Q: A phenylalanine sits in a loop just past an acidic stretch of helix on this acyl carrier protein from Myxococcaceae. How does the starting nanobody meet it?

Target sequence: MISLLASTEGRTSSAYSAEAAQHVGQRSINSVPHVCDIVKLVVKDHSGADFESITPEARLIEDLGMDYLDHIEFIMDLEDTFFIEIPDEEAEKIITVGDACDYVIESLPD

Starting nanobody: QVQLVESGGGLVQPGRSLRLSCAASGYTISNYIIAWYRQAPGKQRELVASINIRGKELYADSVKGRFTISRDNGKNTVYLQMNSLKPEDTAVYYCNVVNSDYWGQGTQVTVSS

The two are predicted to dock like this:
């Protein structure tokens, strides 16, 4: 949790909710919000949800209206957008917008 | 020393076009995602567009159909073509190498009668 978000300071999945610039272990805290900005655009593209409802706590399927195919396409689009790999085992753990952001941040080079 | 330099901003009337450039030096940007952000007075900085290493483009809804991001890796430069400009597009525009904290100094775009 805290170490997950961090700069080793985590808060639950809400690391991106109020003070999105905190809590990253592998990047400067200033870069975390920028990656998630792009992730949220990808979420919007595959869910059709209002941008205001796309919060780090929002569940992709249950809250934002993706079905299973939407989720698969979303994962593929993340891989394409960020040029990363998301194995099926990891994709199954991406439940919320914040989960997606966390995975992408951890997977990017630098 | 890594530098990103934005240029091409200015004062224009609504409905006109501008083309912004983000030139990088000291760093090869071809393997990185590049984004344009903007910040209007009194507002938080917001994502405008991004382009990945393969040329895939993403846009904020407020600019879709009007703005086009592109990259020229041979010149180590990313562009933002801004058409049909509106007063709401008035802001300082910044480019950013995503996930590496490299930012430019910004270029002012003012859309006003």
């Amino acid at each position: 949790m805290i170490s997950l978000l961090a700069s080793t300071e985590g808060r639950t999945s809400s690391a991106y909710s109020a003070e999105a610039a905190q809590h990253v272990g592998q990047r400067s805290i200033n870069s975390v919000p920028h990656v998630c900005d792009i992730v949220k655009l990808v979420v919007k593209d595959h869910s059709g949800a209002d941008f205001e409802s796309i919060t780090p706590e929002a569940r992709l399927i249950e809250d934002l209206g993706m079905d299973y195919l939407d989720h698969i396409e979303f994962i593929m689009d993340l891989e394409d957008t960020f040029f990363i790999e998301i194995p099926d085992e990891e994709a199954e753990k991406i439940i919320t917008v914040g989960d997606a952001c966390d995975y992408v941040i951890e997977s990017l080079p630098d | 020393q890594v530098q990103l330099v934005e240029s091409g901003g200015g004062l224009v009337q609504p409905g006109r076009s501008l083309r912004l450039s983000c030139a990088a030096s000291g760093y090869t940007i071809s393997n990185y995602i590049i984004a344009w952000y903007r910040q209007a007075p009194g507002k938080q900085r917001e994502l405008v567009a991004s382009i990945n290493i393969r040329g895939k483009e993403l846009y904020a809804d407020s600019v879709k159909g009007r703005f086009t991001i592109s990259r020229d890796n041979g010149k180590n430069t990313v562009y933002l073509q801004m058409n049909s400009l509106k007063p709401e597009d008035t802001a300082v525009y910044y480019c950013n190498v995503v996930n590496s904290d490299y930012w430019g100094q910004g270029t002012q775009v003012t859309v006003s009668s």

A: All structures and outcomes here are computed, not measured, with each change judged by how a prediction model rates the interface. Numbering runs sequentially along each chain, not by an antibody scheme.

That residue is target F83, and the binder's I53 and R54 in CDR2 rest against it. Nearby, binder N52 hydrogen-bonds to the backbone of target D80 and T81, and binder K56 pairs with target D77 and D80. The binder's I33, L47, V98 and N99 cover a hydrophobic patch formed by the target's V35, I38, L41, F82 and L108.

Q: Each round builds on the best design so far, the baseline. What does N52S do?

A: It is predicted to diminish binding. Binder N52 holds the backbone of target D80 and T81, whereas with serine the model finds no dependable pose. The shorter side chain probably cannot replace the amide's hydrogen bonds.

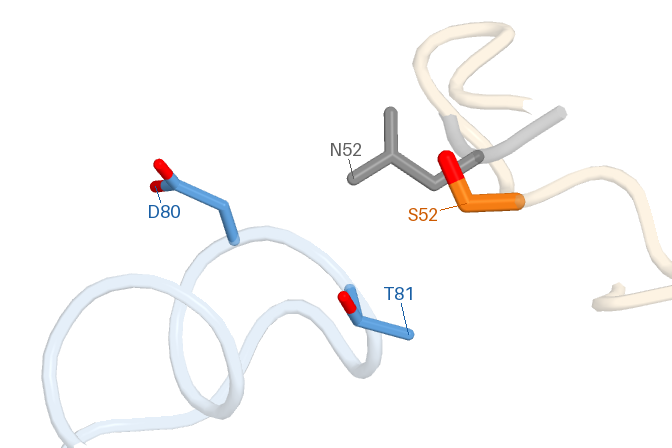
N52S beside target D80 and T81, with the old side chain gray, the new one orange and target residues blue. These views use one predicted model apiece and draw its polar contacts as dashes; the discussion ignores those that don't recur across predictions.

Q: And S100T, in CDR3?

A: The modelled interface improves, and this becomes the baseline. Serine has no consistent partner, but threonine, with its extra methyl, rests against target D110. Binder Y32, I33 and N99 also gain contacts with target P109, L108 and the I105 backbone, respectively, while binder D61 loses its packing against target K44. A closer fit around the target's C-terminus may explain the gain.

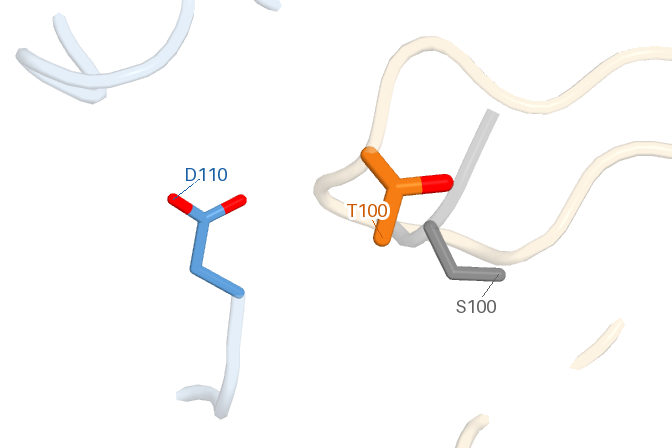
S100T with target D110.

Q: What about N52T?

A: Computed binding goes down. Threonine still touches target T81 but makes neither backbone hydrogen bond. The pose shifts, and binder Y32 and I33 lose their contacts with target P109 and L108. A hydroxyl again seems a poor substitute for the amide.

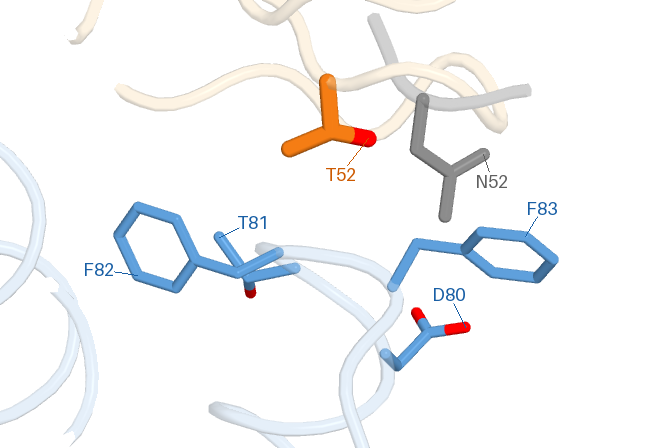
N52T with target D80, T81, F82 and F83.

Q: How does R54Y/L58N fare?

A: This variant is less likely to bind, by the model. Tyrosine keeps the contact with target F83, but asparagine only grazes the target where leucine lay against its I38 and L41. The binder moves, and its K56 loses the salt bridge to target D80. A polar group facing hydrophobic residues is a plausible cause, though neither change is isolated.

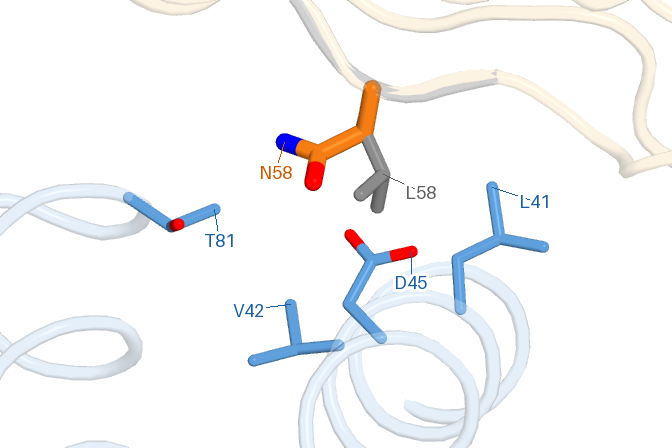
L58N with target L41, V42, D45 and T81, the old binder superimposed on the new pose.

Q: What happens with N52Y?

A: It is predicted to be strongly deleterious. The hydrogen-bonded arrangement at target D80 and T81 gives way to no reliable pose at all. A large ring presumably cannot fit where the amide meets the backbone.

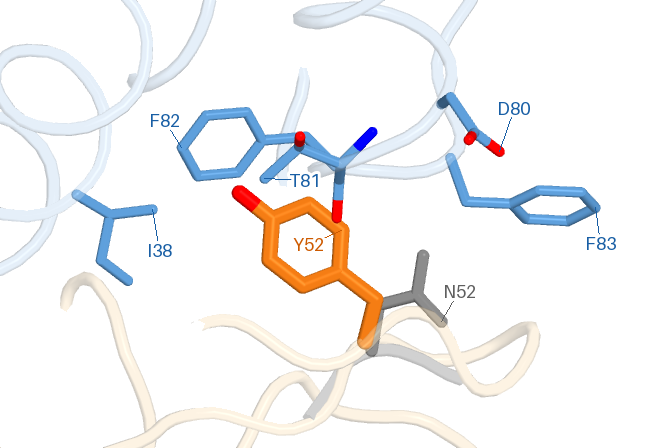
N52Y superimposed on the earlier pose, with target I38 and D80 to F83.

Q: And I33V/L58F?

A: The modelled interface deteriorates sharply. In the baseline, binder I33 lies against target F82 and L108, and binder L58 against target I38 and L41, but the variant cannot be placed with confidence. Shrinking one hydrophobic side chain and enlarging another may spoil the fit, and either could be responsible.

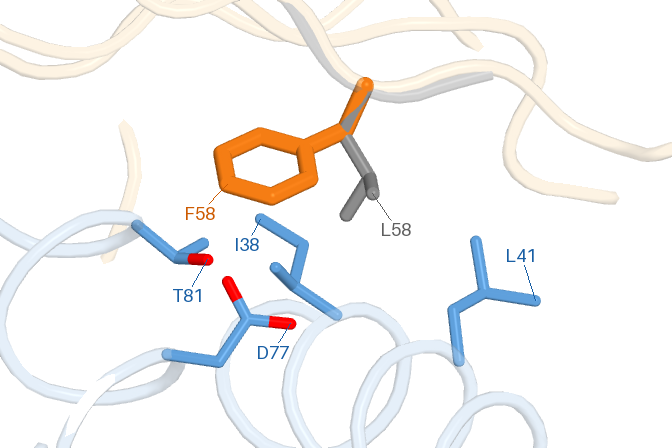
L58F superimposed on the earlier pose, with target I38, L41, D77 and T81.

Q: What comes of R54G/Y59P?

A: The pair is predicted to be neutral, so the baseline stays. Glycine keeps little of arginine's contact with target F83, and proline, like tyrosine, only brushes target L41. Binder L58 loses contact with target I38, and binder D61 nears the like-charged target D45, without evident cost. The arginine looks dispensable.

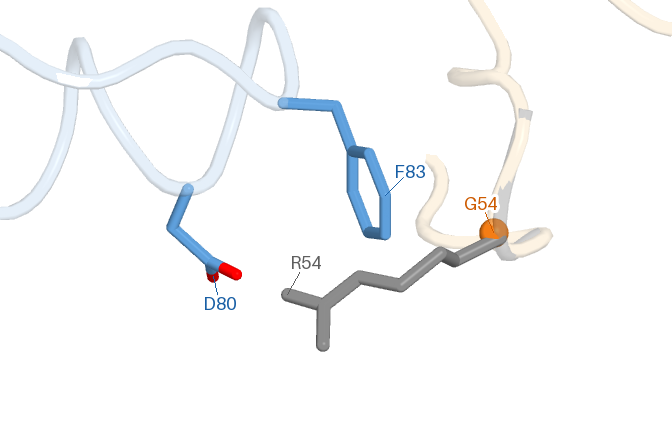
R54G with target D80 and F83.

Q: How about Y32R/N96H?

A: It is predicted to boost binding, and both changes join S100T in the baseline. Arginine keeps tyrosine's hydrogen bond to the backbone of target D110 but not its packing against P109 and D110. Histidine scarcely reaches target H34, to which asparagine was hydrogen-bonded. In the shifted pose, binder D101 gains a hydrogen bond to target S28, while binder I33, K56 and L58 each lose some packing.

A positive charge may suit the acidic C-terminus, but the contacts do not clearly explain the gain, and neither change can take the credit alone.

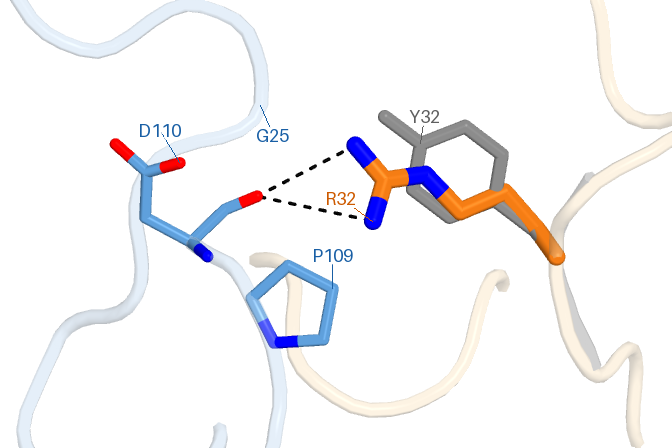
Y32R with target G25, P109 and D110, the old binder superimposed on the new pose.

Q: What does T28D do in CDR1?

A: Computed binding stays about level, and the change is not kept. The pose shifts, but neither threonine nor aspartate has a lasting target contact, so the new charge probably has little to act on.

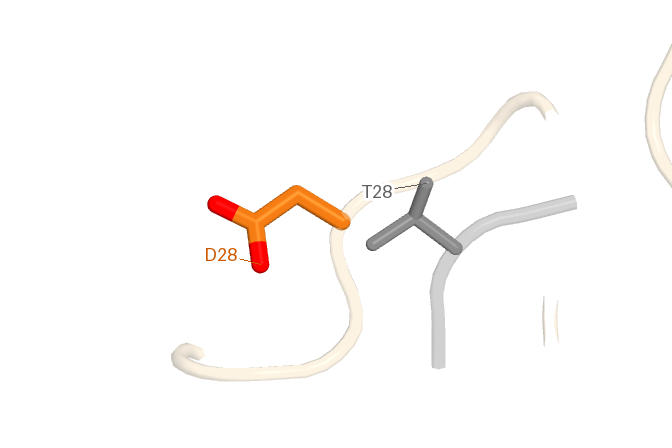
T28D, with no target residue close enough to be drawn.

Q: And I53F?

A: The modelled interface is essentially unchanged, so the baseline stands. Phenylalanine rests against target F83 as isoleucine does, and binder K56 regains packing against target D80. Pairing two aromatic rings seems to offer no advantage here.

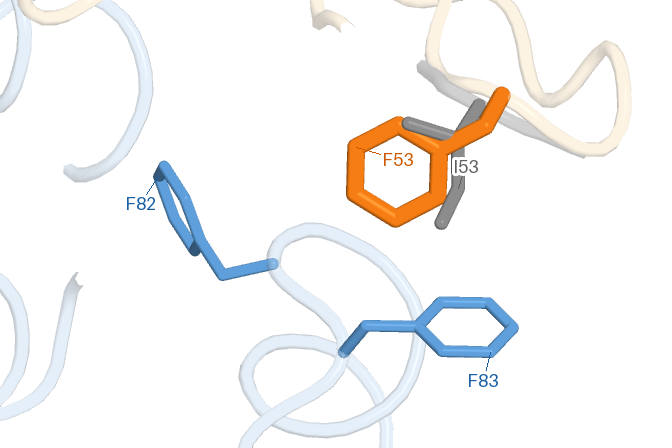
I53F with target F82 and F83.

Q: What about V98L?

A: It is predicted to be neutral and is not carried forward. Valine touches target V35 and I38, and leucine reaches H34 and F82 as well. The patch apparently has room for it, but more contacts need not mean better predicted binding.

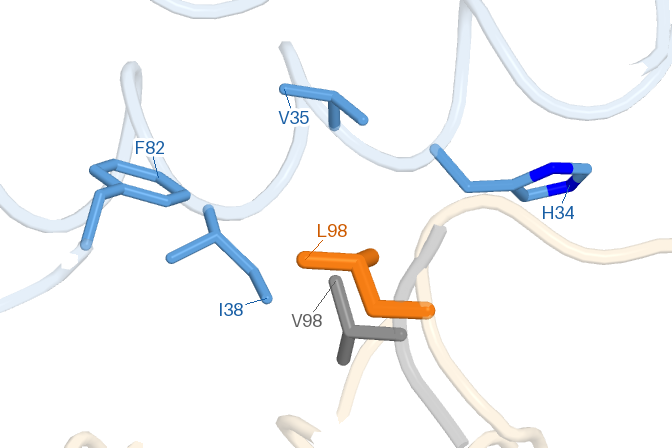
V98L with target H34, V35, I38 and F82.

Q: How does I53P/D101N turn out?

A: Computed binding goes down. Proline still meets target F83 and binder H96 now packs against target H34, but asparagine lacks aspartate's hydrogen bond to target S28. The cost could come from that lost bond or from proline constraining CDR2.

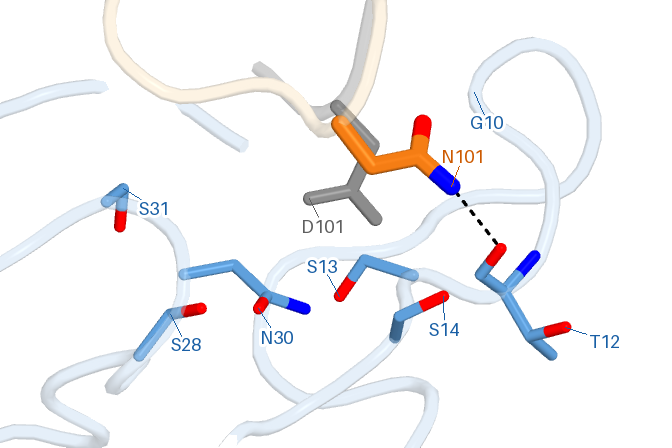
D101N with nearby target residues, including S28, N30 and S31.

Q: What is the effect of K56R?

A: The variant is much less likely to bind, by the model. Arginine keeps both salt bridges to target D77 and D80, and hydrogen-bonds to T81 where lysine packed against it. Those contacts do not explain the drop. The pose shifts, so perhaps the bulkier charged group fits only by displacing the binder.

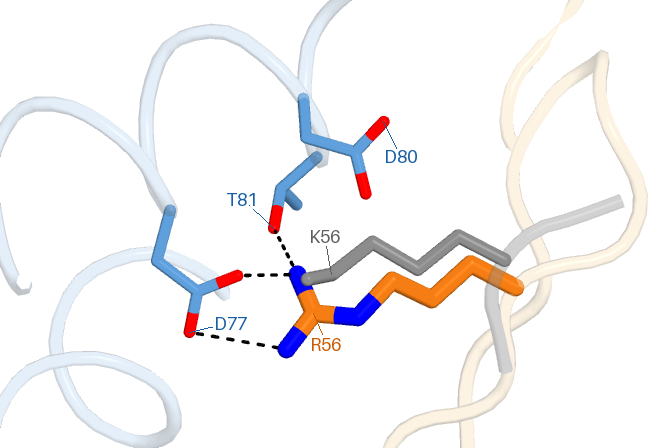
K56R with target D77, D80 and T81.

Q: And I33V/R54V?

A: This is predicted to diminish binding greatly. Binder residue 33 slips from target F82 to T81, and residue 54 gives up its F83 contact and the D80 salt bridge it makes in this baseline. As the pose moves, binder N52, K56 and K64 lose polar links to target T81, D80 and D45, respectively. Both variants containing I33V fare very badly, which casts suspicion on it without isolating it.

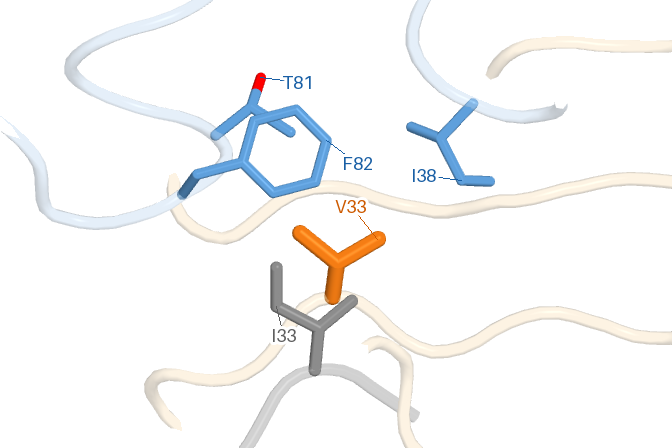
I33V with target I38, T81 and F82.

Q: What does N52D do?

A: The modelled interface deteriorates markedly. Aspartate touches target T81 but loses both backbone hydrogen bonds, and the binder's S50 contact with target I38 and K56 salt bridge to target D80 also go. Aspartate has asparagine's shape, but it cannot donate a hydrogen bond and brings negative charge to an acidic helix. All four replacements suggest that this spot needs the amide.

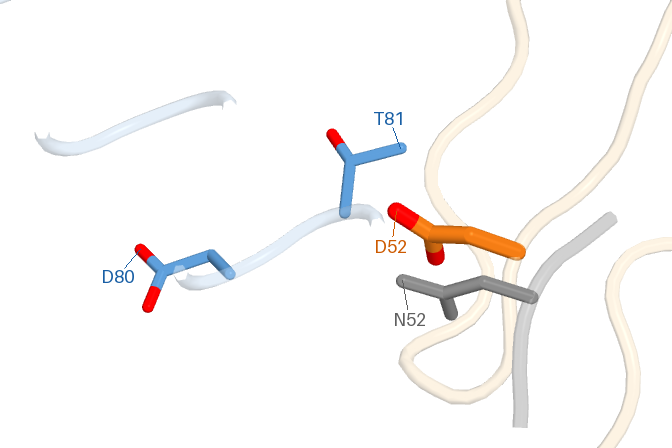
N52D with target D80 and T81.

Q: How about R54N?

A: Computed binding hardly moves, and the baseline is kept. Asparagine loses the salt bridge to target D80 and only skims F83. Since this change comes alone, it is good evidence that those arginine contacts matter little to the prediction.

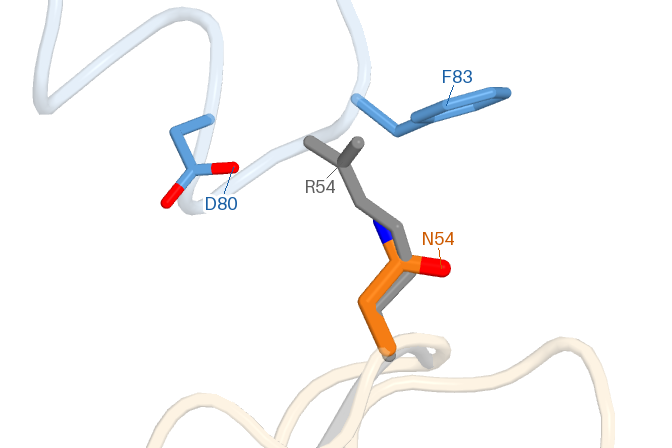
R54N with target D80 and F83.

Q: What happens with L58Y/V98T?

A: The pair is predicted to be highly deleterious, and no trustworthy pose emerges. Binder L58 only lightly touches the target around I38 and L41 in this baseline, but tyrosine may be too bulky there. Threonine, meanwhile, puts a hydroxyl where valine met the target's hydrophobic V35 and I38. The two effects cannot be separated.

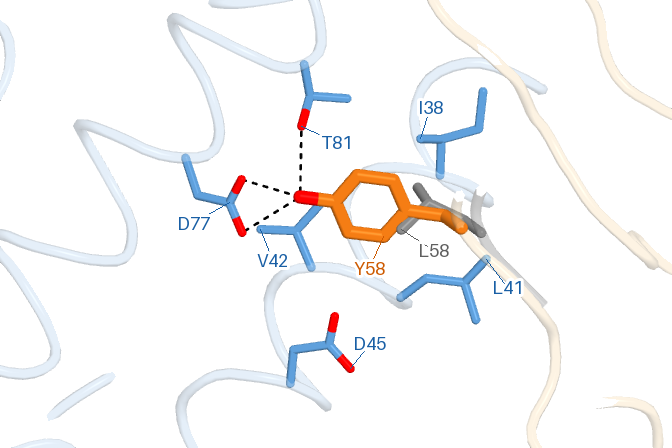
L58Y with target I38, L41, V42, D45, D77 and T81.

Q: And N99D?

A: By the model, binding is about as likely as before, so the change is not adopted. In a shifted pose, aspartate still packs against target R27, V35 and L108. It trades a hydrogen bond to the P109 backbone for a salt bridge with R27, and the two may roughly cancel.

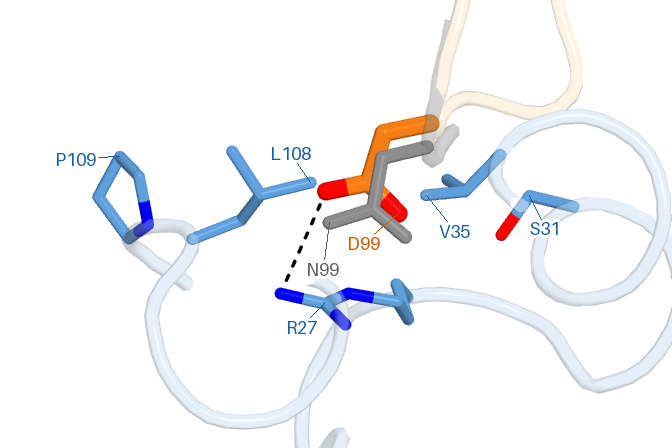
N99D with target R27, S31, V35, L108 and P109.

Q: What does I33L/D101Q do?

A: It is predicted to diminish binding. Leucine keeps the contact with target F82 and adds I38, and binder H96 packs against target H34 as the pose shifts. Glutamine, however, loses aspartate's hydrogen bond to target S28. That loss echoes D101N, though both come with a second change.

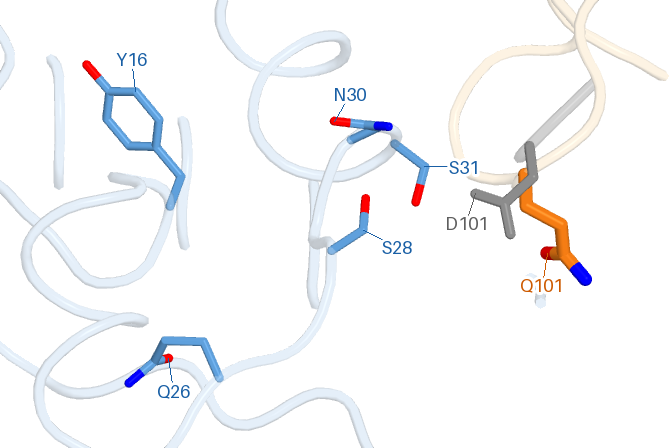
D101Q with target Y16, Q26, S28, N30 and S31.

Q: Which design comes out best overall?

A: The one carrying Y32R/N96H/S100T. By the model it is far more likely to bind than the starting nanobody, although its interface is predicted with only moderate confidence.

Final sequence: QVQLVESGGGLVQPGRSLRLSCAASGYTISNRIIAWYRQAPGKQRELVASINIRGKELYADSVKGRFTISRDNGKNTVYLQMNSLKPEDTAVYYCHVVNTDYWGQGTQVTVSS

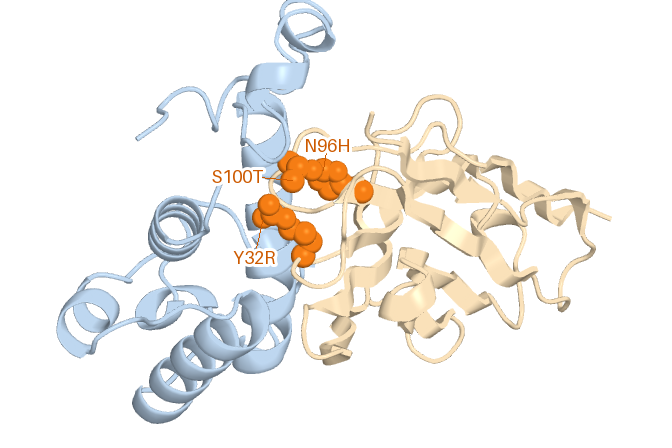
The final complex, with the target pale blue, the binder pale orange and the side chains that differ from the start as orange spheres.

Q: What does this target want from a binder?

A: The predictions most clearly favor asparagine at binder position 52, bonding to the backbone of target D80 and T81, and lysine at 56, facing target D77 and D80. They also favor aliphatic side chains over the hydrophobic patch: isoleucine at 33, leucine at 58 and valine or leucine at 98, though the evidence for 33 and 58 comes from paired changes.

Near the target's C-terminus they favor threonine at binder position 100, and arginine at 32 when combined with histidine at 96. Aspartate at 101, reaching target S28, appears worth keeping. Framework contacts from binder Y37, L47, D61, K64 and W103 persist in the final design but are never varied. Target F83, prominent as it is, seems undemanding, and binder positions 28, 53, 54 and 99 each accept a substitution without gain.

The predictions argue against replacing binder N52 or swapping K56 for arginine. More tentatively, they disfavor valine at 33, aromatic or polar residues at 58, threonine at 98 and amides at 101.